Side-chain changes in an antibody against an Achromobacter DUF2188 protein

The antibody covers a surface made of several strands, the short hydrophobic turn between two of them, and a proline-rich tail. This surface belongs to a DUF2188 domain-containing protein from Achromobacter, and the sequence shown may be a single domain of it. The binder is an Fv, the paired heavy and light variable domains. All structures here are computed, and every verdict on whether an edit helps, harms or leaves binding alone comes from calculation, not measurement.

Target: MIIEIFQRADNMWSFRRIALLGVQEDPGMYPSREAALAAARATYPGETVSEVDSTMDTPPQPHSD

Starting antibody: VH: QVQLVQSGAEVKKPGSSVKVSCKASGGNFRRYRLSWVRQAPGQGLEWMGWIFPILGETNYAQKFQGRVIITADESSNTAYMELNSLKSEDTAVYYCAKGMLPIYRSSGPQYSLNLDIWGQGTMVTVSS VL: DIVLTQTPLSLPVSLGDQASISCRSSQSLVNSNGNTYLHWYLQKPGQSPKLLIYKVSNRDSGVPDRFSGSGSGTDFTLKISRVEAEDLGVYFCSQVNEGARETFGAGTKLELK

A model of the two together, with the target as the first chain:
């Protein structure tokens, strides 16, 4: 399981959980990187947290597109 | 649009090994689940295993455990499947295929876990 | 290991016929997250398999509405309301379990009488 923090288009910060059967974005929005990181660590203690570029976040896409 | 392009056909002797490559032409390779599925002549589809690069995980079908090695090179967007100790029964077309990326929802994560893009297949013939 | 049993293995049809293909699993396919990862693929002659239906009943983009999937638990059905020549080939059901392990049915060959 991997936890990612990222900056949104509105400049707020969010985190998400990537696991074998799904990706879940946490509903919280945070005003800073540090706030999102603290929230991610509180929600998933002991898990690896990585910062990523939000442009790497690929939404669900039809394969024919 | 993602395409998966596989290496060319191979003819092998029993007891040898084969390594088939699968290059993704776009998208976020790290986030793909890349599955390997084979099809013997006139037969159905048989799942061999997958690699999920972002999680650093592999998973192999029990039948192939100990003979198959699936790897990925993120710098070249290429996955590899190596099958060792080849037998005539391993004669098949070997496909790579990618799983759908996760679907985000405000109420929780959901995604389909299907194989939406398939490579063209690589014929591997094992004969004396 | 989840076994998927398809029936029939061969389905001869005339163009315009209705066709129905069954996929039965050895155990319930309902995931702990509430999803059922039961999919259908079509392999046309000389081609790679292509996704047709995902999660029981959802058509992939570009799949005609004459295709429908249904079922729950252990019993699933793919129906074609009016078979066209482009529909001929081998249909496979597949499943993905809690460990993301995949299995396929043996296939159903849809062919002309």
């Amino acid at each position: 399981m991997i936890i990612e923090i990222f900056q949104r288009a509105d400049n707020m910060w969010s985190f998400r959980r990537i696991a074998l059967l799904g990706v879940q974005e946490d509903p919280g929005m945070y005003p800073s990187r540090e706030a999102a990181l603290a929230a991610a660590r509180a929600t998933y203690p002991g898990e690896t947290v990585s910062e990523v570029d939000s442009t790497m976040d690929t939404p669900p896409q039809p394969h024919s597109d | 649009q993602v395409q998966l392009v596989q290496s060319g056909a191979e003819v092998k002797k029993p007891g040898s090994s084969v390594k088939v490559s699968c290059k993704a032409s776009g998208g976020n390779f790290r986030r793909y689940r890349l599955s390997w599925v084979r099809q013997a002549p006139g037969q159905g589809l048989e799942w061999m295993g997958w690699i999920f690069p972002i999680l650093g995980e592999t998973n192999y079908a029990q039948k192939f455990q100990g003979r198959v090695i699936i790897t990925a090179d993120e710098s070249s967007n290429t996955a590899y499947m190596e099958l060792n100790s080849l037998k005539s029964e391993d004669t098949a077309v070997y496909y790579c295929a990618k799983g759908m990326l996760p679907i985000y929802r405000s109420s929780g994560p959901q995604y389909s876990l299907n194989l939406d893009i398939w490579g063209q297949g690589t014929m591997v013939t094992v004969s004396s | 290991d989840i076994v998927l049993t398809q029936t029939p293995l061969s389905l001869p049809v005339s163009l315009g016929d209705q066709a129905s293909i069954s996929c039965r699993s050895s155990q319930s396919l309902v995931n702990s997250n509430g999803n059922t990862y039961l999919h259908w693929y079509l392999q046309k002659p000389g081609q790679s398999p292509k996704l047709l239906i995902y999660k029981v009943s959802n058509r992939d983009s570009g799949v005609p509405d004459r295709f429908s999937g249904s079922g729950s638990g252990t019993d699933f059905t793919l129906k074609i309301s009016r078979v066209e020549a482009e529909d001929l080939g081998v249909y496979f059901c597949s499943q993905v379990n809690e460990g993301a392990r995949e299995t396929f049915g043996a296939g159903t060959k849809l062919e002309l009488k």

Numbering runs sequentially along each chain, not by an antibody convention. Antibody residues are marked heavy or light.

At the start, heavy Trp50, Phe52, Ile54 and Leu55 in CDR-H2 cover the target's Ile18, Ala19 and Leu20. CDR-H3 lies along target Leu21, Gly22 and Gln24, while heavy Arg31 in CDR-H1 forms a salt bridge with target Glu4. Each variant is built from and compared with the baseline, the best design up to that point.

Variant 1. Tyrosine in place of heavy Leu101, in CDR-H3, leaves predicted binding about the same. The leucine has no steady contact with the target, and the tyrosine merely grazes target Val23. The larger side chain seems to find little to engage, and the starting design remains the baseline.

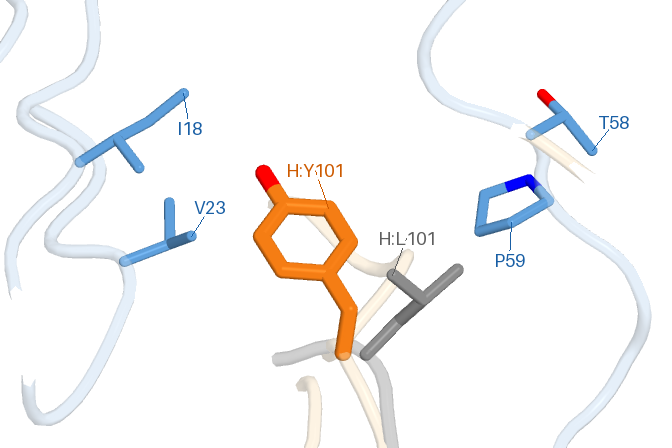
Tyrosine (new, orange) in place of heavy Leu101 (old, gray), with target Ile18, Val23, Thr58 and Pro59 in blue. Each close-up shows one of several predicted models, with close polar atoms joined by dashes; the text follows the consensus of the predictions, so the two can differ.

Variant 2. Lysine in place of heavy Phe52, in CDR-H2, is expected to reduce affinity. The phenylalanine rests against target Leu20, whereas with lysine the complex cannot be placed reliably. A flexible, charged side chain is probably a poor substitute for a flat ring beside a leucine. Phenylalanine stays.

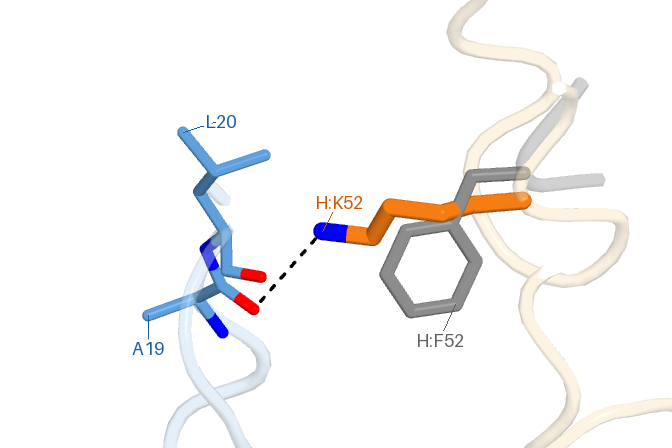
Lysine in place of heavy Phe52, with target Ala19 and Leu20.

Variant 3. With tyrosine in place of heavy Phe52, predicted binding is stronger. The ring still meets target Leu20 and now also hydrogen-bonds to its backbone. The antibody repositions: heavy Arg30 gains a salt bridge to target Glu4, heavy Pro102 reaches target Leu21 and Gly22, and light Ala100 leaves target Leu20. Adding a polar tip while keeping the ring plausibly helps, though the new placement may contribute too. This becomes the baseline.

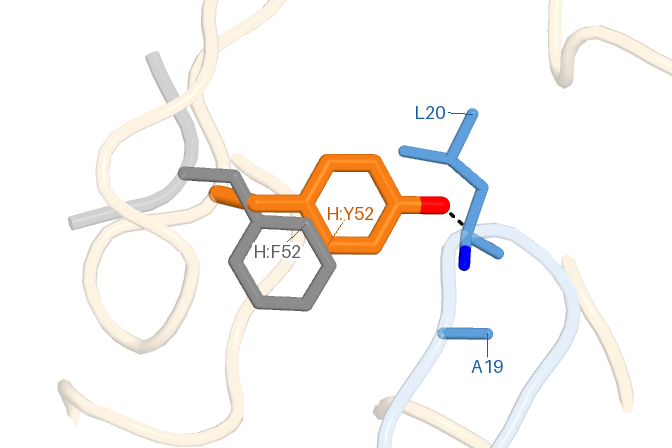
Tyrosine in place of heavy Phe52, with target Ala19 and Leu20.

Variant 4. Asparagine in place of light Gly99, in CDR-L3, ranks level with the baseline. Both residues only brush target Leu20, so the added amide finds no evident partner. Heavy Arg31 and Ile103 lose contact with target Met56 at no apparent cost. The edit is not kept.

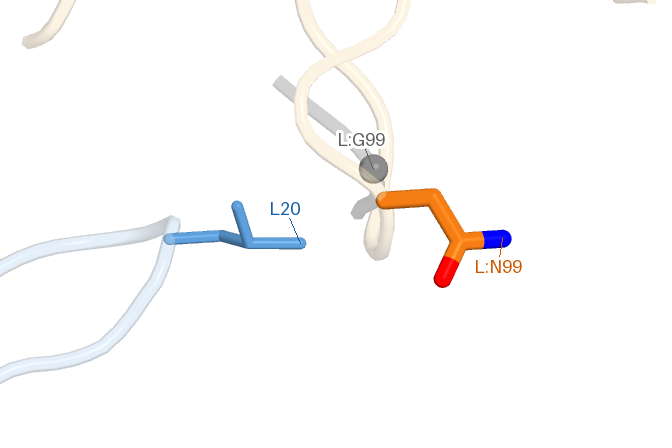
Asparagine in place of light Gly99, with target Leu20.

Variant 5. Tyrosine in place of heavy Ile103, in CDR-H3, is expected to enhance affinity. Isoleucine touches target Glu25 and Met56. Tyrosine lies among target Arg16, Val23, Glu25, Thr58 and Pro59, and hydrogen-bonds to Arg16 and Glu25. The site mixes nonpolar surface with charged groups, which likely suits a ring ending in a hydroxyl that can both donate and accept hydrogen bonds. Heavy Arg31 and Arg105 also gain contacts with the target's tail, while heavy Arg30 releases target Glu4 and heavy Pro102 leaves target Leu21. The baseline now carries both tyrosines.

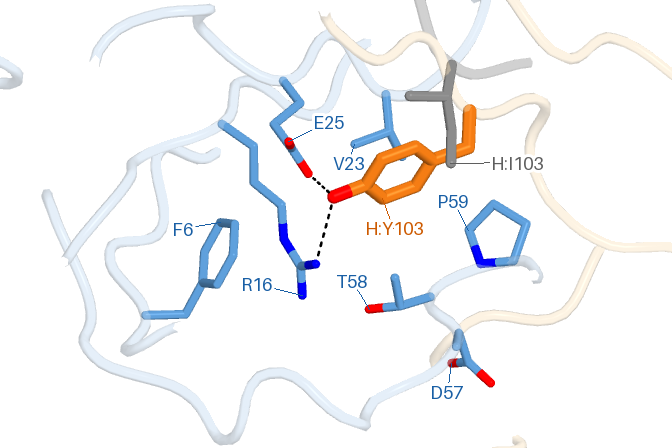
Tyrosine in place of heavy Ile103, with target Arg16, Val23, Glu25, Thr58 and Pro59 among the residues drawn.

Variant 6. Aspartate in place of heavy Tyr111, in CDR-H3, is expected to leave affinity largely unchanged. The tyrosine's hydrogen bond to the backbone of target Leu21 gives way to a glancing contact, so that bond appears dispensable. Meanwhile heavy Arg30 takes over the salt bridges to target Glu4 and Asp57 from heavy Arg31, which moves away from the like charge of target Arg16. The baseline keeps its tyrosine.

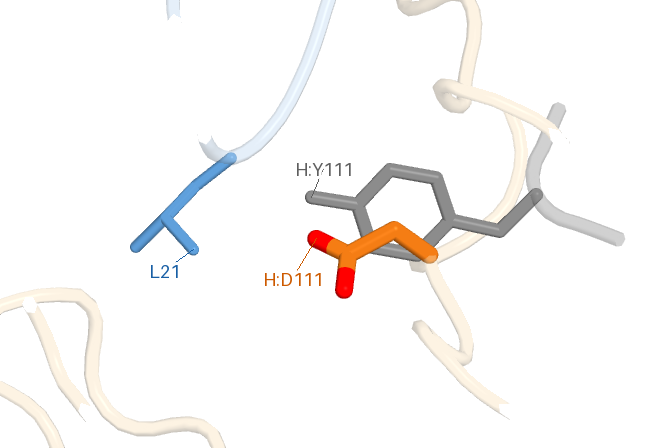
Aspartate in place of heavy Tyr111, with target Leu21.

Variant 7. Threonine in place of heavy Arg31, in CDR-H1, is disfavored by the calculation. Despite sitting near target Arg16, the arginine forms salt bridges with target Glu4 and Asp57. The short, neutral threonine scarcely reaches Asp57, and heavy Arg105 loses its hydrogen bond to the backbone of target Pro59. Heavy Arg30 steps in at Glu4 but, unlike in variant 6, not at Asp57. A looser hold on the tail may be the cost, and arginine stays.

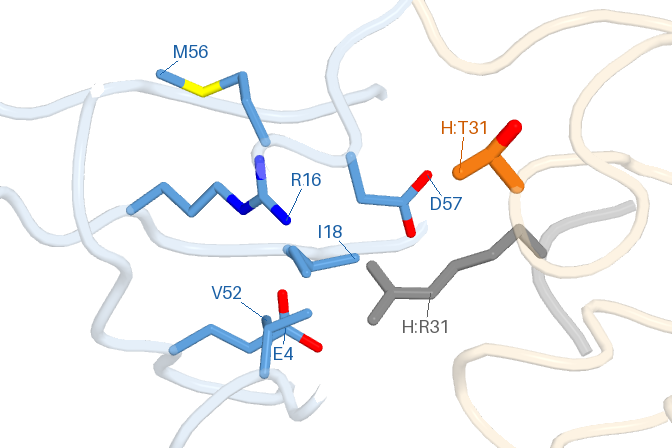
Threonine in place of heavy Arg31, with target Glu4, Arg16 and Asp57 among the residues drawn.

Variant 8. With phenylalanine in place of heavy Tyr103, the antibody is predicted to bind far more weakly. No dependable arrangement of the complex emerges. The edit removes just the hydroxyl, which points to the value of the hydrogen bonds with target Arg16 and Glu25. The earlier isoleucine also lacks a hydroxyl, so the trouble may lie in bringing a long, wholly nonpolar ring up to those charges. Tyrosine is retained.

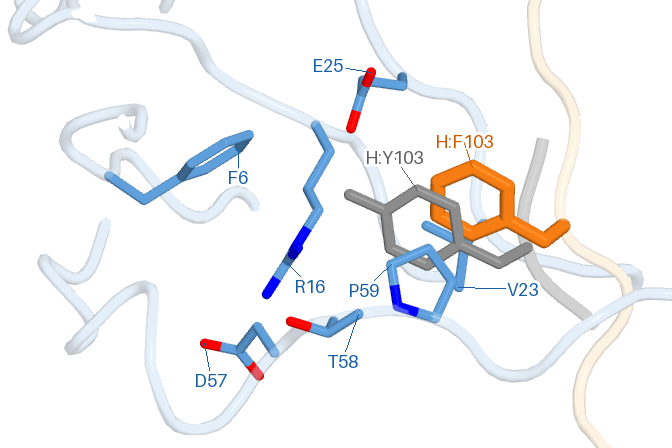
Phenylalanine in place of heavy Tyr103, with target Arg16, Val23, Glu25 and Pro59 among the residues drawn.

Variant 9. Asparagine in place of heavy Tyr103 ranks lower. Of the tyrosine's partners, it keeps only target Val23. The antibody settles differently, and heavy Tyr104 loses its backbone hydrogen bond to target Val23 and its contact with target Gln24. Asparagine is polar but probably too short to fill the site and reach its charges. Taken with variant 8, this suggests that ring and hydroxyl work together. The baseline stands.

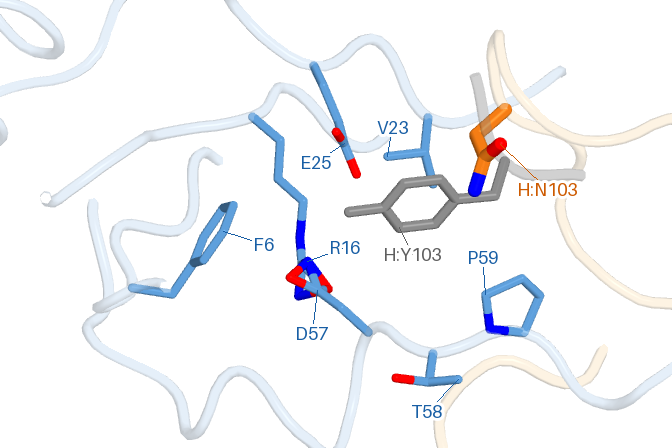
Asparagine in place of heavy Tyr103, with target Arg16, Val23, Glu25 and Pro59 among the residues drawn.

Variant 10. Predicted binding is weaker with phenylalanine in place of heavy Pro102, in CDR-H3. The proline makes a backbone-to-backbone hydrogen bond with target Val23; phenylalanine instead leans on target Pro59 in an altered docking. Heavy Leu101 loses target Val23, and heavy Tyr103 loses its hydrogen bond to target Glu25. Any residue has a backbone carbonyl to offer, so proline's advantage is probably the loop shape that its ring imposes. It stays.

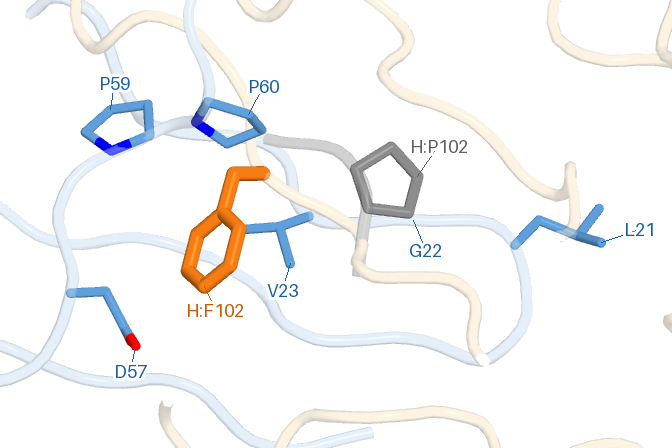
Phenylalanine in place of heavy Pro102, with target Val23 and Pro59 among the residues drawn.

Variant 11. Isoleucine in place of heavy Pro102, together with arginine in place of heavy Tyr104, is expected to reduce affinity. In the baseline, these CDR-H3 residues pair backbone to backbone with a target strand, Pro102 at Val23 and Tyr104 at Val23 and Glu25. That pairing disappears as the antibody moves: isoleucine skims target Pro62, and arginine meets target Asp65 at the tail's end. Heavy Tyr103 also loses its hydrogen bonds. The two edits' effects cannot be separated, and neither is kept.

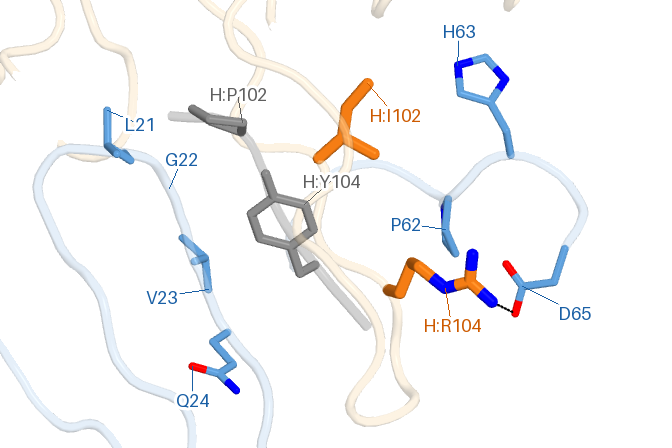
Isoleucine in place of heavy Pro102 and arginine in place of heavy Tyr104, with target Val23, Gln24, Pro62 and Asp65 among the residues drawn.

Variant 12. Arginine in place of heavy Pro102 ranks far lower. It gives up the backbone bond to target Val23 and makes only faint contact with target Pro59. In the rearranged complex, heavy Tyr104 also parts from target Val23 and Gln24, heavy Tyr103 loses its bond to target Glu25, and heavy Tyr111 moves onto the strand. Proline again seems to hold its neighbors in register, and it remains.

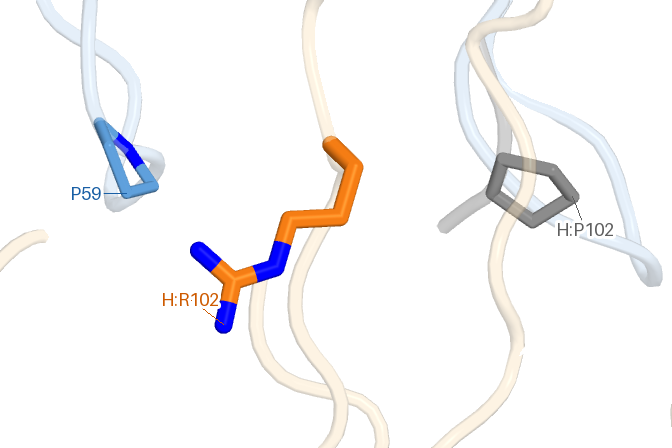
Arginine in place of heavy Pro102, with target Pro59 and the old binder laid onto the new pose.

Variant 13. The calculation disfavors tryptophan in place of heavy Tyr104. The backbone bonds to target Val23 and Glu25 survive, as does the contact with target Gln24, so the local contacts do not explain the result. Next door, heavy Arg105 lets go of target Pro59 and Gln61, perhaps disturbed by the bulkier ring. The baseline is unchanged.

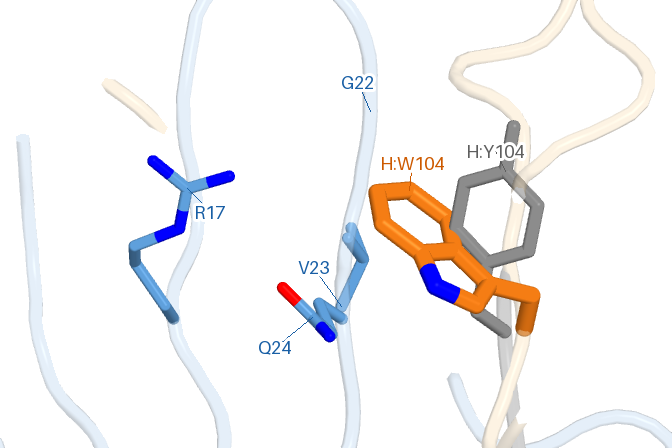
Tryptophan in place of heavy Tyr104, with target Arg17, Gly22, Val23 and Gln24.

Variant 14. With lysine in place of heavy Tyr52 and threonine in place of heavy Pro102, predicted binding is much weaker. The edits remove the ring beside target Leu20 and the proline bonded to target Val23, and the model offers no trustworthy placement. Lysine alone is unfavorable in variant 2, so threonine's share is unknown. Both edits are dropped.

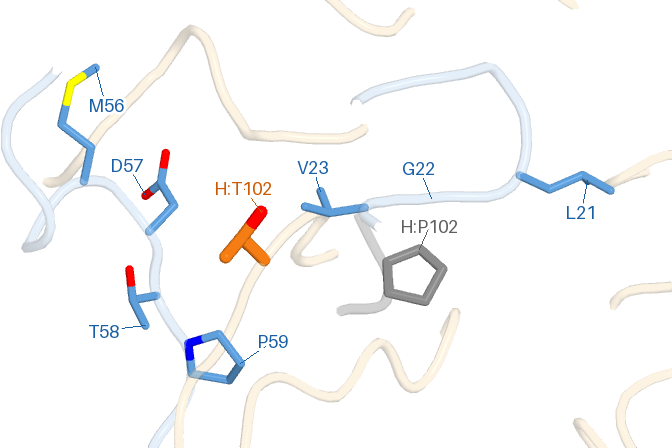
Threonine in place of heavy Pro102, with the variant laid onto the earlier design's pose and target Leu21, Gly22 and Val23 among the residues drawn.

Variant 15. Phenylalanine in place of heavy Ser112, in CDR-H3, with isoleucine in place of light Val96, in CDR-L3, is favored by the calculation. Neither position holds a steady target contact before or after. Heavy Arg30 gains a salt bridge to target Glu4 and heavy Arg105 loses a contact with target Gln61, which does not clearly explain the gain. The larger nonpolar side chains may support the loops from within, but neither can be credited alone. Both enter the baseline.

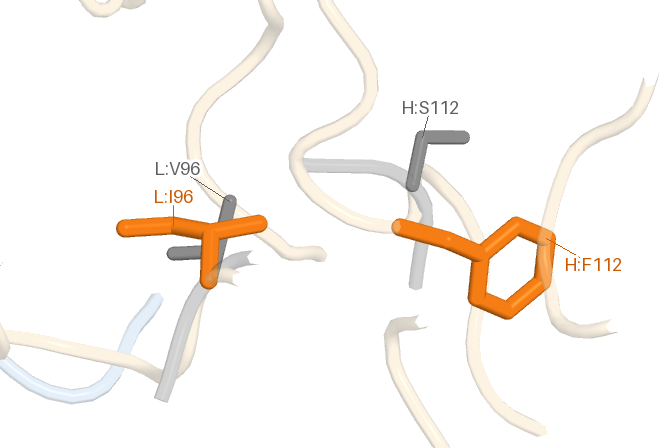
Phenylalanine in place of heavy Ser112 and isoleucine in place of light Val96, with no target residue near enough to draw.

Variant 16. Isoleucine in place of heavy Gln110, in CDR-H3, is expected to reduce affinity greatly. Glutamine spans target Pro59 and Pro62, while the shorter, branched isoleucine reaches only Pro59. Heavy Ile54 also loses target Ile2. Reach along the tail may matter more here than hydrophobicity, though these modest changes hardly account for so large a drop. Glutamine stays.

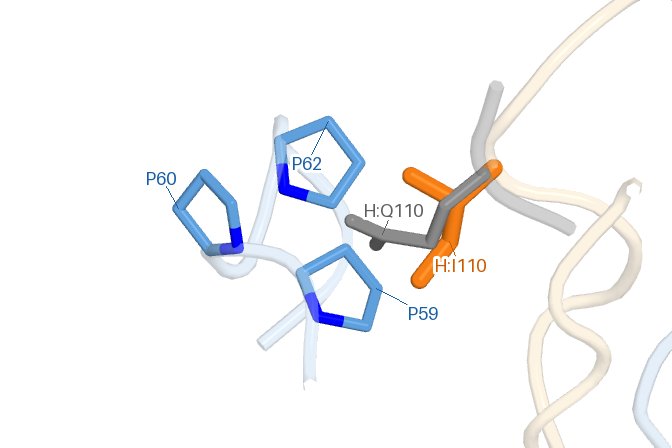
Isoleucine in place of heavy Gln110, with target Pro59, Pro60 and Pro62.

Variant 17. Glutamate in place of heavy Leu113, in CDR-H3, ranks lower. The leucine has no steady target contact in the baseline, while glutamate comes just within reach of target Asp57, a like charge. The antibody shifts, gaining hydrogen bonds to the backbone of target Ala19 and Leu20 but losing contacts with target Ile2, Glu4 and Val23. Repulsion or lost support within the loop could be responsible. The edit is not kept.

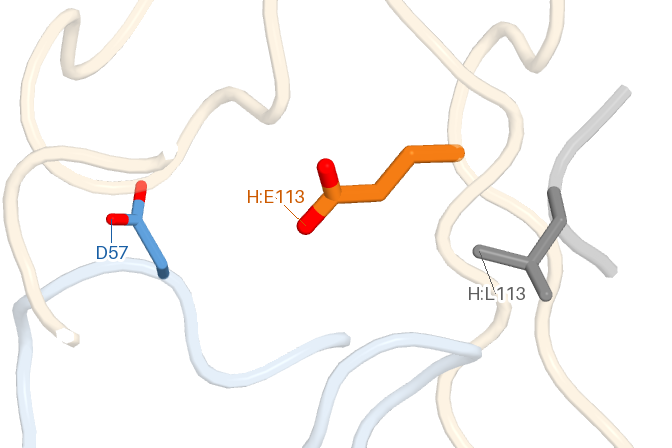
Glutamate in place of heavy Leu113, with target Asp57 and the old binder laid onto the new pose.

The best design overall is variant 15, carrying heavy Tyr52, Tyr103 and Phe112 and light Ile96. It ranks far higher than the starting antibody, although its modelled interface is only moderately certain.

Final antibody: VH: QVQLVQSGAEVKKPGSSVKVSCKASGGNFRRYRLSWVRQAPGQGLEWMGWIYPILGETNYAQKFQGRVIITADESSNTAYMELNSLKSEDTAVYYCAKGMLPYYRSSGPQYFLNLDIWGQGTMVTVSS VL: DIVLTQTPLSLPVSLGDQASISCRSSQSLVNSNGNTYLHWYLQKPGQSPKLLIYKVSNRDSGVPDRFSGSGSGTDFTLKISRVEAEDLGVYFCSQINEGARETFGAGTKLELK

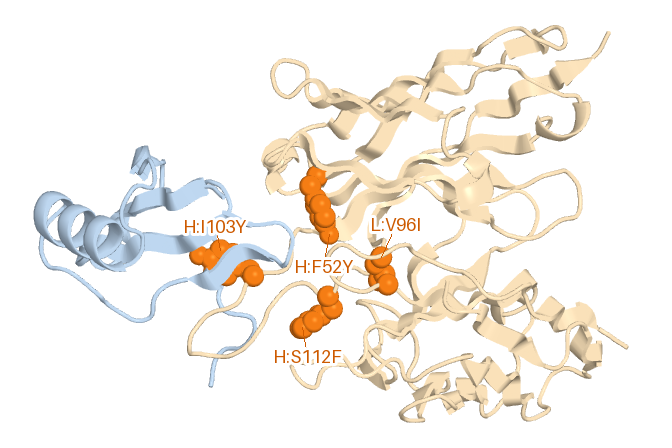
The final complex, with the target pale blue, the antibody pale orange and the side chains that differ from the start as orange spheres.

Against this target, the predictions favor a CDR-H3 that pairs with the strand from Val23 to Glu25. They prefer proline at heavy 102, apparently for loop shape, and tyrosine at heavy 104. Between them, heavy 103 does best as tyrosine, offering a ring to target Val23 and Pro59 and a hydroxyl to the charges around target Arg16.

Target Leu20 calls for an aromatic ring at heavy 52, preferably tyrosine, within the nonpolar face of CDR-H2. Target Glu4 and Asp57 are met by arginines at heavy 30 and 31, and the proline-rich tail by heavy Arg105 and Gln110. Away from the interface, heavy Phe112 and light Ile96 are favored as a pair.

The calculations advise against lysine at heavy 52, a short neutral residue at heavy 31, replacing heavy Pro102, removing either ring or hydroxyl from heavy Tyr103, tryptophan at heavy 104, isoleucine at heavy 110, and an acid at heavy 113 near target Asp57.